# Substitutions in a nanobody against a FadR/GntR family regulator

The target is a FadR/GntR family transcriptional regulator from Streptomyces.

Target sequence: MNSEHNRGNGTGNGESKHHSVLDTLGLEITSGVLEEGRVLTLDTIQERFDVSRTVARETMRLLESKGLVVSRRRVGITVRPTASWQVYDPT

Starting nanobody, numbered sequentially along the chain: QVQLVESGGGLVQAGGSLRLSCAASGATFSTLAMTWFRQAPGKEREFVAAVTSRGSFITYLPSVKGRFTISRDNAKNTVYLQMSSLKPEDTAVYYCGGRRGGLRGLNYPPDYWGQGTQVTVSS

In silico complex, binder last:
Amino acid sequence: MNSEHNRGNGTGNGESKHHSVLDTLGLEITSGVLEEGRVLTLDTIQERFDVSRTVARETMRLLESKGLVVSRRRVGITVRPTASWQVYDPT
Amino acid sequence: QVQLVESGGGLVQAGGSLRLSCAASGATFSTLAMTWFRQAPGKEREFVAAVTSRGSFITYLPSVKGRFTISRDNAKNTVYLQMSSLKPEDTAVYYCGGRRGGLRGLNYPPDYWGQGTQVTVSS
């Protein structure tokens, strides 16, 4: 890779990985592949995507900030009901 | 290098069941995430089911959820797709795929493919 975006910093490890994981999970939630009420734990995200605990945790926080999931102590994240998504990002 | 060989396809009447197997050789199967895809005539290949290497994450195409079950046996280097309540629209060639480094997007191609096994569901 020769681009300035790949030089040193942004080619990244963590940042590139959690954006890719976030986009993947976001699409699966909004398409219904990951159904309402589906629970994802840190360990599941780490195994599925082969990412660090830090990346998995940041992904979970970003999904919650987008209104797609709710965080539950000692459970992980749970996919929110479809009706609640209308506030998040109506197309 | 990994070689994947599917088996268990065939002709079955609607409402019937089949169990597909995918045997792996040539690599550490236990480190691969495994996926089943299918391709009907004239259609794009589509994701059907996936299981991570340790089995902590399993997911399905919504139209097969509740009817199909993916499982794996790491001791036998084999992944299975148990199909029940089969419908004519399930008719397709079913492919097994394996991926190093986890299970990314479900539409991303795996690192390894089998040659496929035909499933035909008659009405």

All structures and effects on binding are computational predictions, not measurements.

## Mutant 1: p.Arg54His/p.Phe57Leu/p.Leu103Phe

The starting nanobody is the first template. In its CDR2 loop, Arg54 forms a salt bridge with target Glu47, and Phe57 rests against target Leu34, Leu40, Thr44 and Arg48. Leu103, in CDR3, contacts target Arg48.

Predicted binding is greatly reduced, and no reliable complex emerges. Losing both a positive charge and an aromatic ring may be responsible.

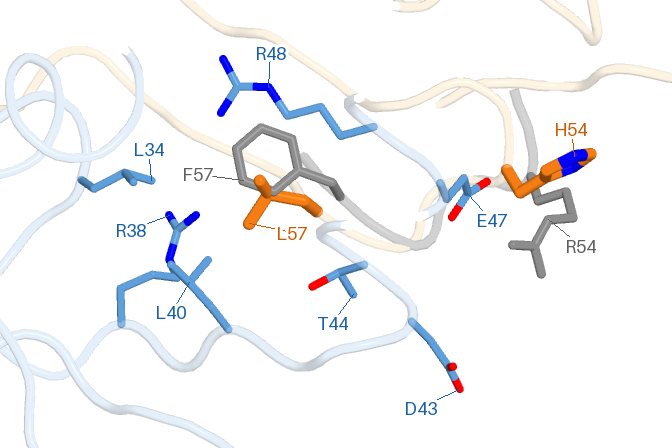
Substitutions p.Phe57Leu and p.Arg54His near target Leu34, Leu40, Glu47 and Arg48, with old side chains gray, new ones orange and target residues blue. In every panel, a dashed line is a polar contact in that particular model; the description keeps to bonds found in a majority of the models.

## Mutant 2: p.Ser56Pro/p.Phe57Tyr

Ser56 hydrogen-bonds to target Glu47 through its backbone and side chain, while Phe57 lies against the target's leucine patch.

The predicted effect is strongly negative, leaving the binding mode uncertain. Proline has neither serine's hydroxyl nor its backbone NH, and tyrosine may push a polar group into a greasy site.

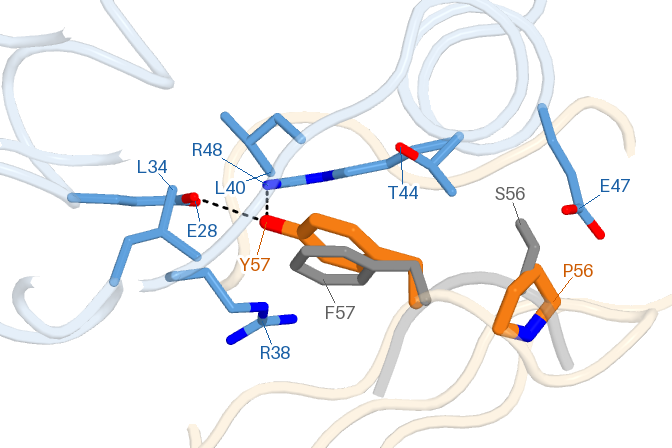
Substitutions p.Phe57Tyr and p.Ser56Pro beside target Leu34, Leu40, Thr44 and Glu47.

## Mutant 3: p.Gly55Asp/p.Ser56Asp

Gly55 only grazes target Glu47, the hydrogen-bonding partner of Ser56.

By the model, this mutant is far less likely to bind, and it has no dependable placement. The new carboxylates would face target Asp43 and Glu47, so charge repulsion is a plausible cause.

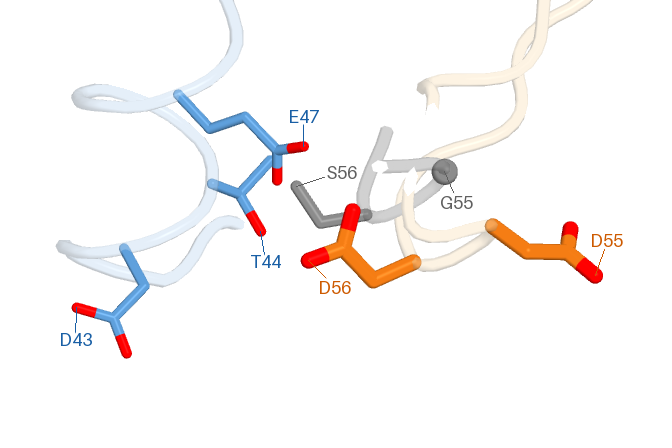
Substitutions p.Ser56Asp and p.Gly55Asp near target Asp43, Thr44 and Glu47.

## Mutant 4: p.Ser53Asn/p.Gly55Thr/p.Thr59Ile

Ser53 hydrogen-bonds to target Glu47, which Gly55 hardly reaches. Thr59, also in CDR2, skims target Val33, Leu34 and Arg38.

Predicted binding is improved, and this mutant becomes the template. Asn53 bonds to Glu47 through its backbone, Thr55 remains peripheral, and Ile59 settles against Val33 and Leu34. That hydrophobic contact could explain the gain, although the three substitutions cannot be separated. Nanobody Arg54 now pairs with target Asp43.

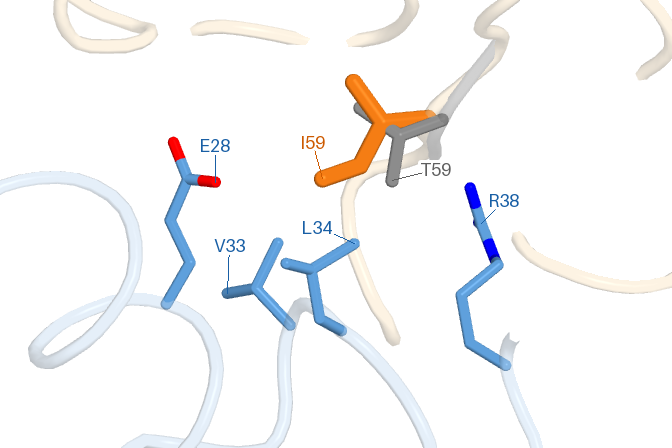
Substitution p.Thr59Ile beside target Val33, Leu34 and Arg38.

## Mutant 5: p.Thr52Pro/p.Arg54Ser/p.Leu106Gly

Thr52 hydrogen-bonds to target Glu47 and touches target Arg48. Arg54 spans target Asp43 and Glu47, and CDR3's Leu106 leans on target Glu28.

The combination is predicted to be severely damaging, with no trustworthy structure. It removes a hydroxyl, a salt bridge and a packing side chain, any of which may matter.

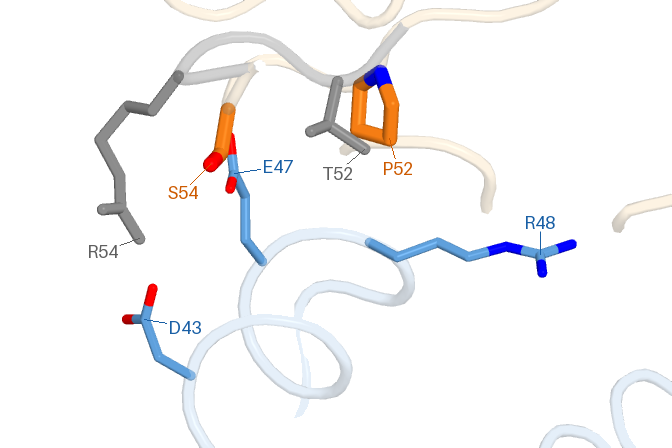
Substitutions p.Arg54Ser and p.Thr52Pro, overlaid on the template's pose, near target Asp43, Glu47 and Arg48.

## Mutant 6: p.Arg54Gly/p.Ser56Tyr

Arg54 supplies the salt bridge to target Asp43, and Ser56 hydrogen-bonds to target Glu47.

Predicted binding is reduced. Both positions keep their backbone bonds to Glu47, and Tyr56 lies across target Asp43, Thr44 and Glu47. However, the salt bridge and serine's side-chain bond disappear, nanobody Asn53 releases Glu47, and Phe57 leaves Thr44. The added packing apparently cannot replace these contacts.

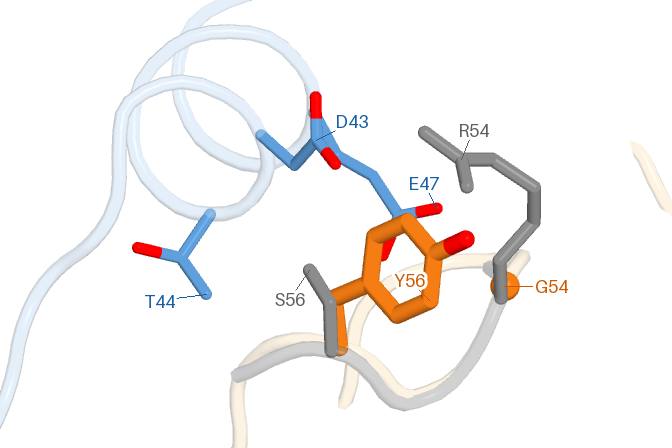
Substitutions p.Ser56Tyr and p.Arg54Gly against target Asp43, Thr44 and Glu47.

## Mutant 7: p.Gly101Pro/p.Leu106Arg

In CDR3, Gly101 brushes target Phe49 and Asp50, while Leu106 rests on target Glu28.

The model finds binding much less likely and cannot settle on a complex. Arginine might seem suited to Glu28, but target Arg48 is also nearby, and proline may distort the loop.

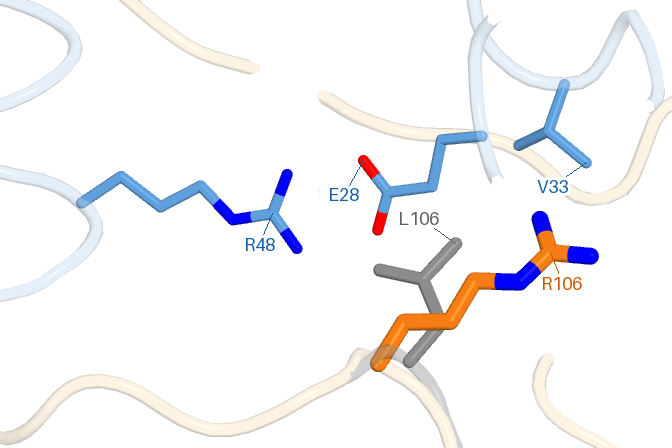
Substitution p.Leu106Arg, overlaid on the template's pose, near target Glu28, Val33 and Arg48.

## Mutant 8: p.Thr52Tyr/p.Gly102Ser

Thr52 touches target Glu47 and Arg48, hydrogen-bonding to the former. Gly102 sits at the fringe of those residues and target Asp50.

The pair is predicted to be advantageous and joins the template. Tyr52 lies against Glu47 and Arg48 and hydrogen-bonds to the arginine. Ser102 takes over from nanobody Leu103 in bonding backbone to backbone with Arg48. CDR2 also rearranges: Ser56 releases Glu47, Thr55 meets target Asp43 and Thr44, and Arg54 adds a bond to the Asp43 backbone. A closer overall fit is the likely benefit, though neither substitution can be credited alone.

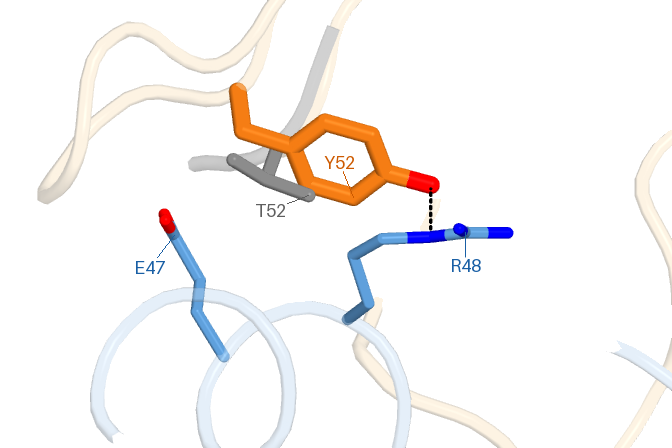
Substitution p.Thr52Tyr beside target Glu47 and Arg48.

## Mutant 9: p.Ser102Leu/p.Arg104Thr

Ser102 holds the backbone of target Arg48, whereas Arg104 makes only glancing contact with target Thr24 and Phe49.

Predicted binding falls sharply, and the complex is poorly defined. Leucine may crowd the backbone pairing, or Arg104 may help through long-range attraction to this acidic surface.

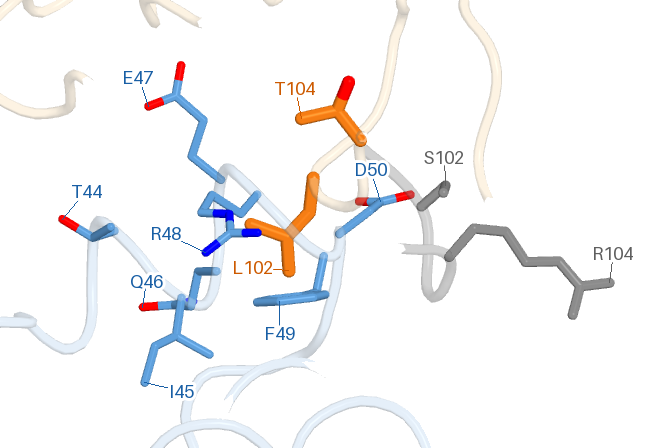
Substitutions p.Ser102Leu and p.Arg104Thr, overlaid on the template's pose, near target Arg48, Phe49 and Asp50.

## Mutant 10: p.Arg54Thr/p.Ile58Thr/p.Arg104Tyr

Arg54 engages target Asp43 and Glu47, and the Ile58 backbone bonds to target Arg38. Arg104 lies at the edge, near target Thr24 and Phe49.

The predicted effect is heavily negative, with no credible binding mode. Removing two arginines probably weakens charge complementarity, and threonine cannot form the Asp43 salt bridge.

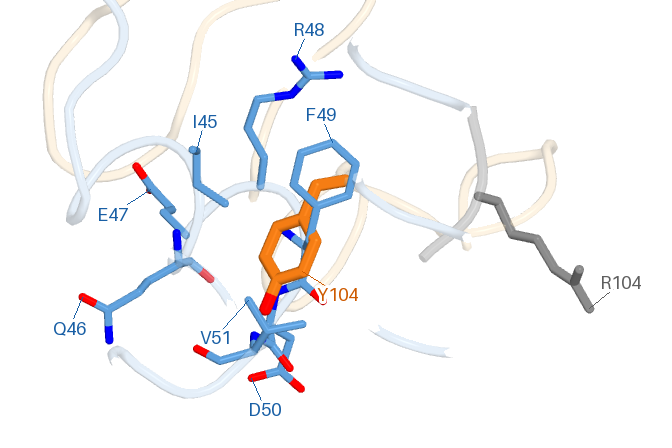
Substitution p.Arg104Tyr, overlaid on the template's pose, near target Arg48, Phe49 and Asp50.

## Mutant 11: p.Asn53Ser/p.Ser102Pro

Asn53 and Ser102 use their backbones to bond to target Glu47 and Arg48, respectively.

This mutant is less likely to bind, by the model. Ser53 adds a side-chain bond to Glu47. Pro102 rests on target Phe49 and Asp50 but loses the Arg48 bond, which nanobody Leu103 recovers, while Leu106 reaches target Val33. Proline may strain CDR3, but the contacts do not clearly explain the decline.

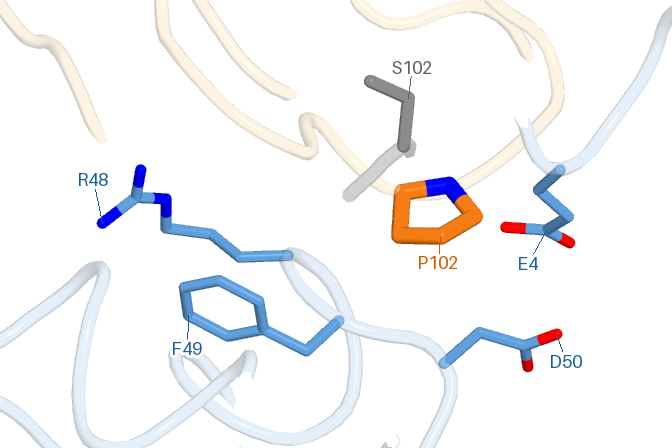
Substitution p.Ser102Pro beside target Arg48, Phe49 and Asp50.

## Mutant 12: p.Arg54Asp/p.Gly101Asn

Arg54 pairs with target Asp43 and lies along target Glu47. Gly101 lightly touches the target from Glu47 to Asp50.

Predicted binding is drastically reduced, and no convincing complex forms. Charge reversal at position 54 probably turns attraction into repulsion, and CDR3 may also need glycine's flexibility.

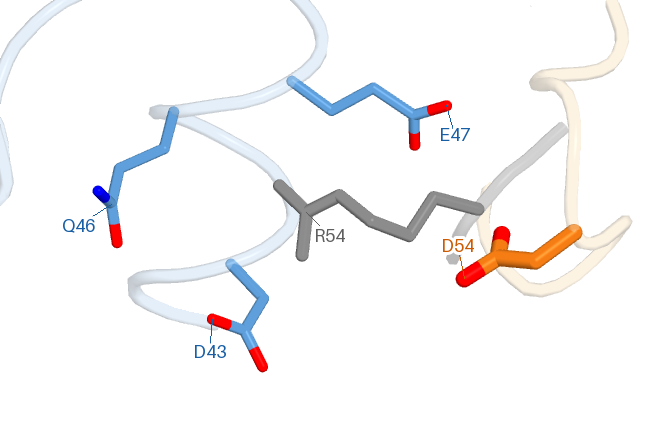
Substitution p.Arg54Asp, overlaid on the template's pose, near target Asp43, Gln46 and Glu47.

## Mutant 13: p.Phe57Met/p.Ile59Asp/p.Ser102Phe

Phe57 nestles among target Leu34, Arg38, Leu40, Thr44 and Arg48. In this template Ile59 rests on Arg48, whose backbone pairs with Ser102.

These substitutions are predicted to be highly damaging, and the nanobody's placement is unreliable. Methionine lacks the flat ring, aspartate brings charge near a hydrophobic patch, and phenylalanine may overfill position 102.

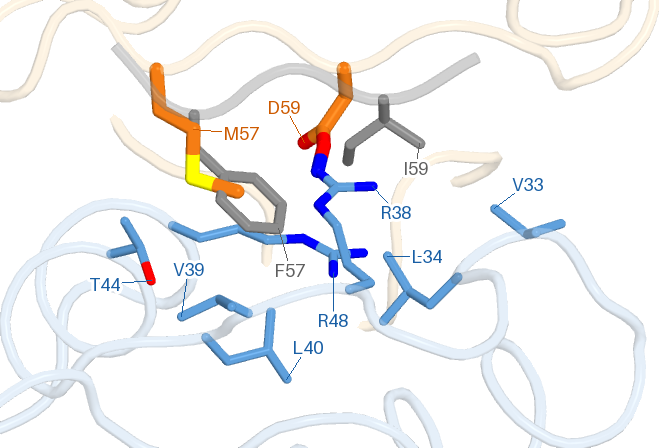
Substitutions p.Phe57Met and p.Ile59Asp near target Val33, Leu34, Leu40 and Arg48.

## Mutant 14: p.Tyr52Trp/p.Phe57Val/p.Ile58Leu

Tyr52 touches target Glu47 and hydrogen-bonds to target Arg48. Phe57 fills the site around target Leu34 and Leu40, and Ile58 bonds to target Arg38.

The predicted effect is negative. Trp52 keeps the packing but loses the hydrogen bond, Val57 reaches only target Thr44, and Leu58 preserves the backbone bond. Nanobody Leu106 gains contact with Arg48, while Lys65 releases the backbone of target Val33. An underfilled site at position 57 is a likely contributor.

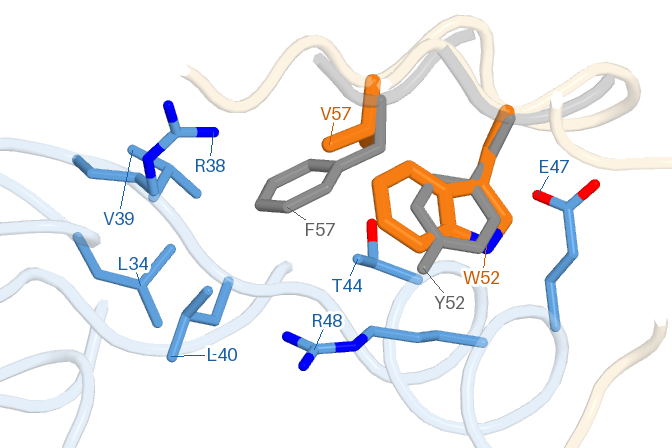
Substitutions p.Phe57Val and p.Tyr52Trp among target Leu34, Leu40, Thr44, Glu47 and Arg48.

## Mutant 15: p.Thr55Gly/p.Ile58Thr/p.Ser102Gly

Thr55 now lies against target Asp43, Thr44 and Glu47, hydrogen-bonding to the last. Ile58 and Ser102 make backbone bonds to target Arg38 and Arg48.

Binding becomes far less likely in the model. Thr58 and Gly102 retain those bonds, but Gly55 makes no lasting contact. Nanobody Arg54 also loses Asp43, and Phe57 loses target Leu34, suggesting that Thr55 helps seat CDR2 in this template.

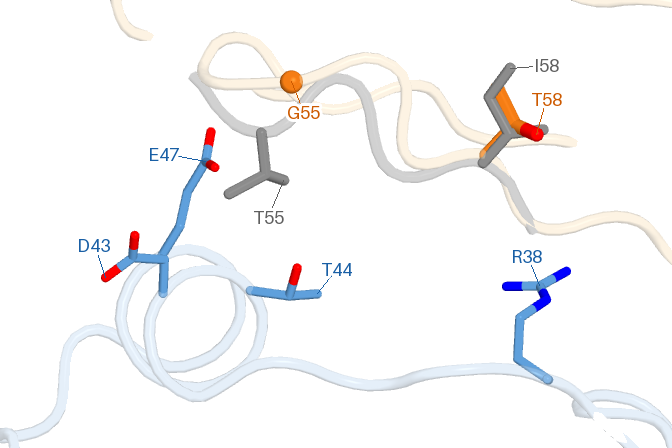
Substitutions p.Thr55Gly and p.Ile58Thr near target Arg38, Asp43, Thr44 and Glu47.

## Mutant 16: p.Tyr52Ser/p.Thr55Gly/p.Gly105Tyr

Tyr52 contacts target Glu47 and Arg48, Thr55 contacts target Asp43, Thr44 and Glu47, and CDR3's Gly105 grazes target Thr24.

Predicted binding is much reduced. Ser52 bonds to Glu47 but misses Arg48, Gly55 keeps only a backbone bond to Glu47, and Tyr105 stays peripheral. Nanobody Arg54 switches from Asp43 to Glu47, Ser56 bonds there too, Ser102 meets target Phe49, and Phe57 leaves target Arg38. Clustering on Glu47 seems a poor exchange for a wider grip.

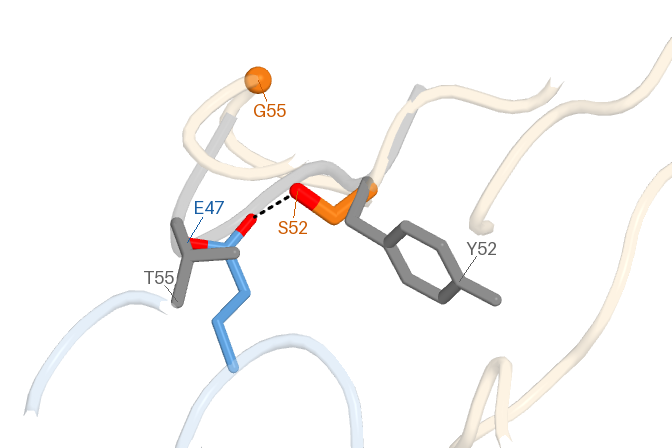
Substitutions p.Thr55Gly and p.Tyr52Ser near target Glu47, with the template overlaid on the mutant's pose.

## The final design

Mutant 8 is the best overall, carrying p.Thr52Tyr/p.Ser53Asn/p.Gly55Thr/p.Thr59Ile/p.Gly102Ser. Its predicted binding is improved over the starting nanobody, and its interface is modelled with confidence.

Final sequence: QVQLVESGGGLVQAGGSLRLSCAASGATFSTLAMTWFRQAPGKEREFVAAVYNRTSFIIYLPSVKGRFTISRDNAKNTVYLQMSSLKPEDTAVYYCGGRRGSLRGLNYPPDYWGQGTQVTVSS

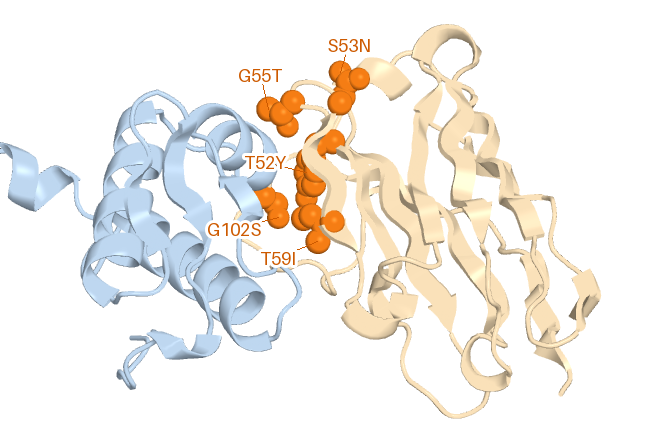
The final complex, with the target pale blue, the nanobody pale orange and side chains that differ from the start as orange spheres.

## What this target wants from a binder

Because substitutions came in groups, individual preferences are inferences. The predictions favor a CDR2 that grips the target helix bearing Asp43, Thr44, Glu47 and Arg48. This means a positive Arg54 for Asp43, a small polar Thr55 and backbone donors at positions 53 to 55 for Glu47, and Tyr52, whose ring and hydroxyl suit Arg48.

Alongside, they favor aromatic Phe57 against target Leu34 and Leu40, hydrophobic Ile59, and a backbone bond from position 58 to target Arg38. Framework Pro62 and Lys65 support the edge at target Val33 and Glu35. In CDR3, a small residue such as Ser102 pairs with the Arg48 backbone, and Leu106 covers target Glu28.

The predictions argue against acidic residues at positions 54 to 56, replacing Arg54 or Phe57, returning Thr55 to glycine, bulky side chains at position 102, and prolines in the contacting parts of either loop.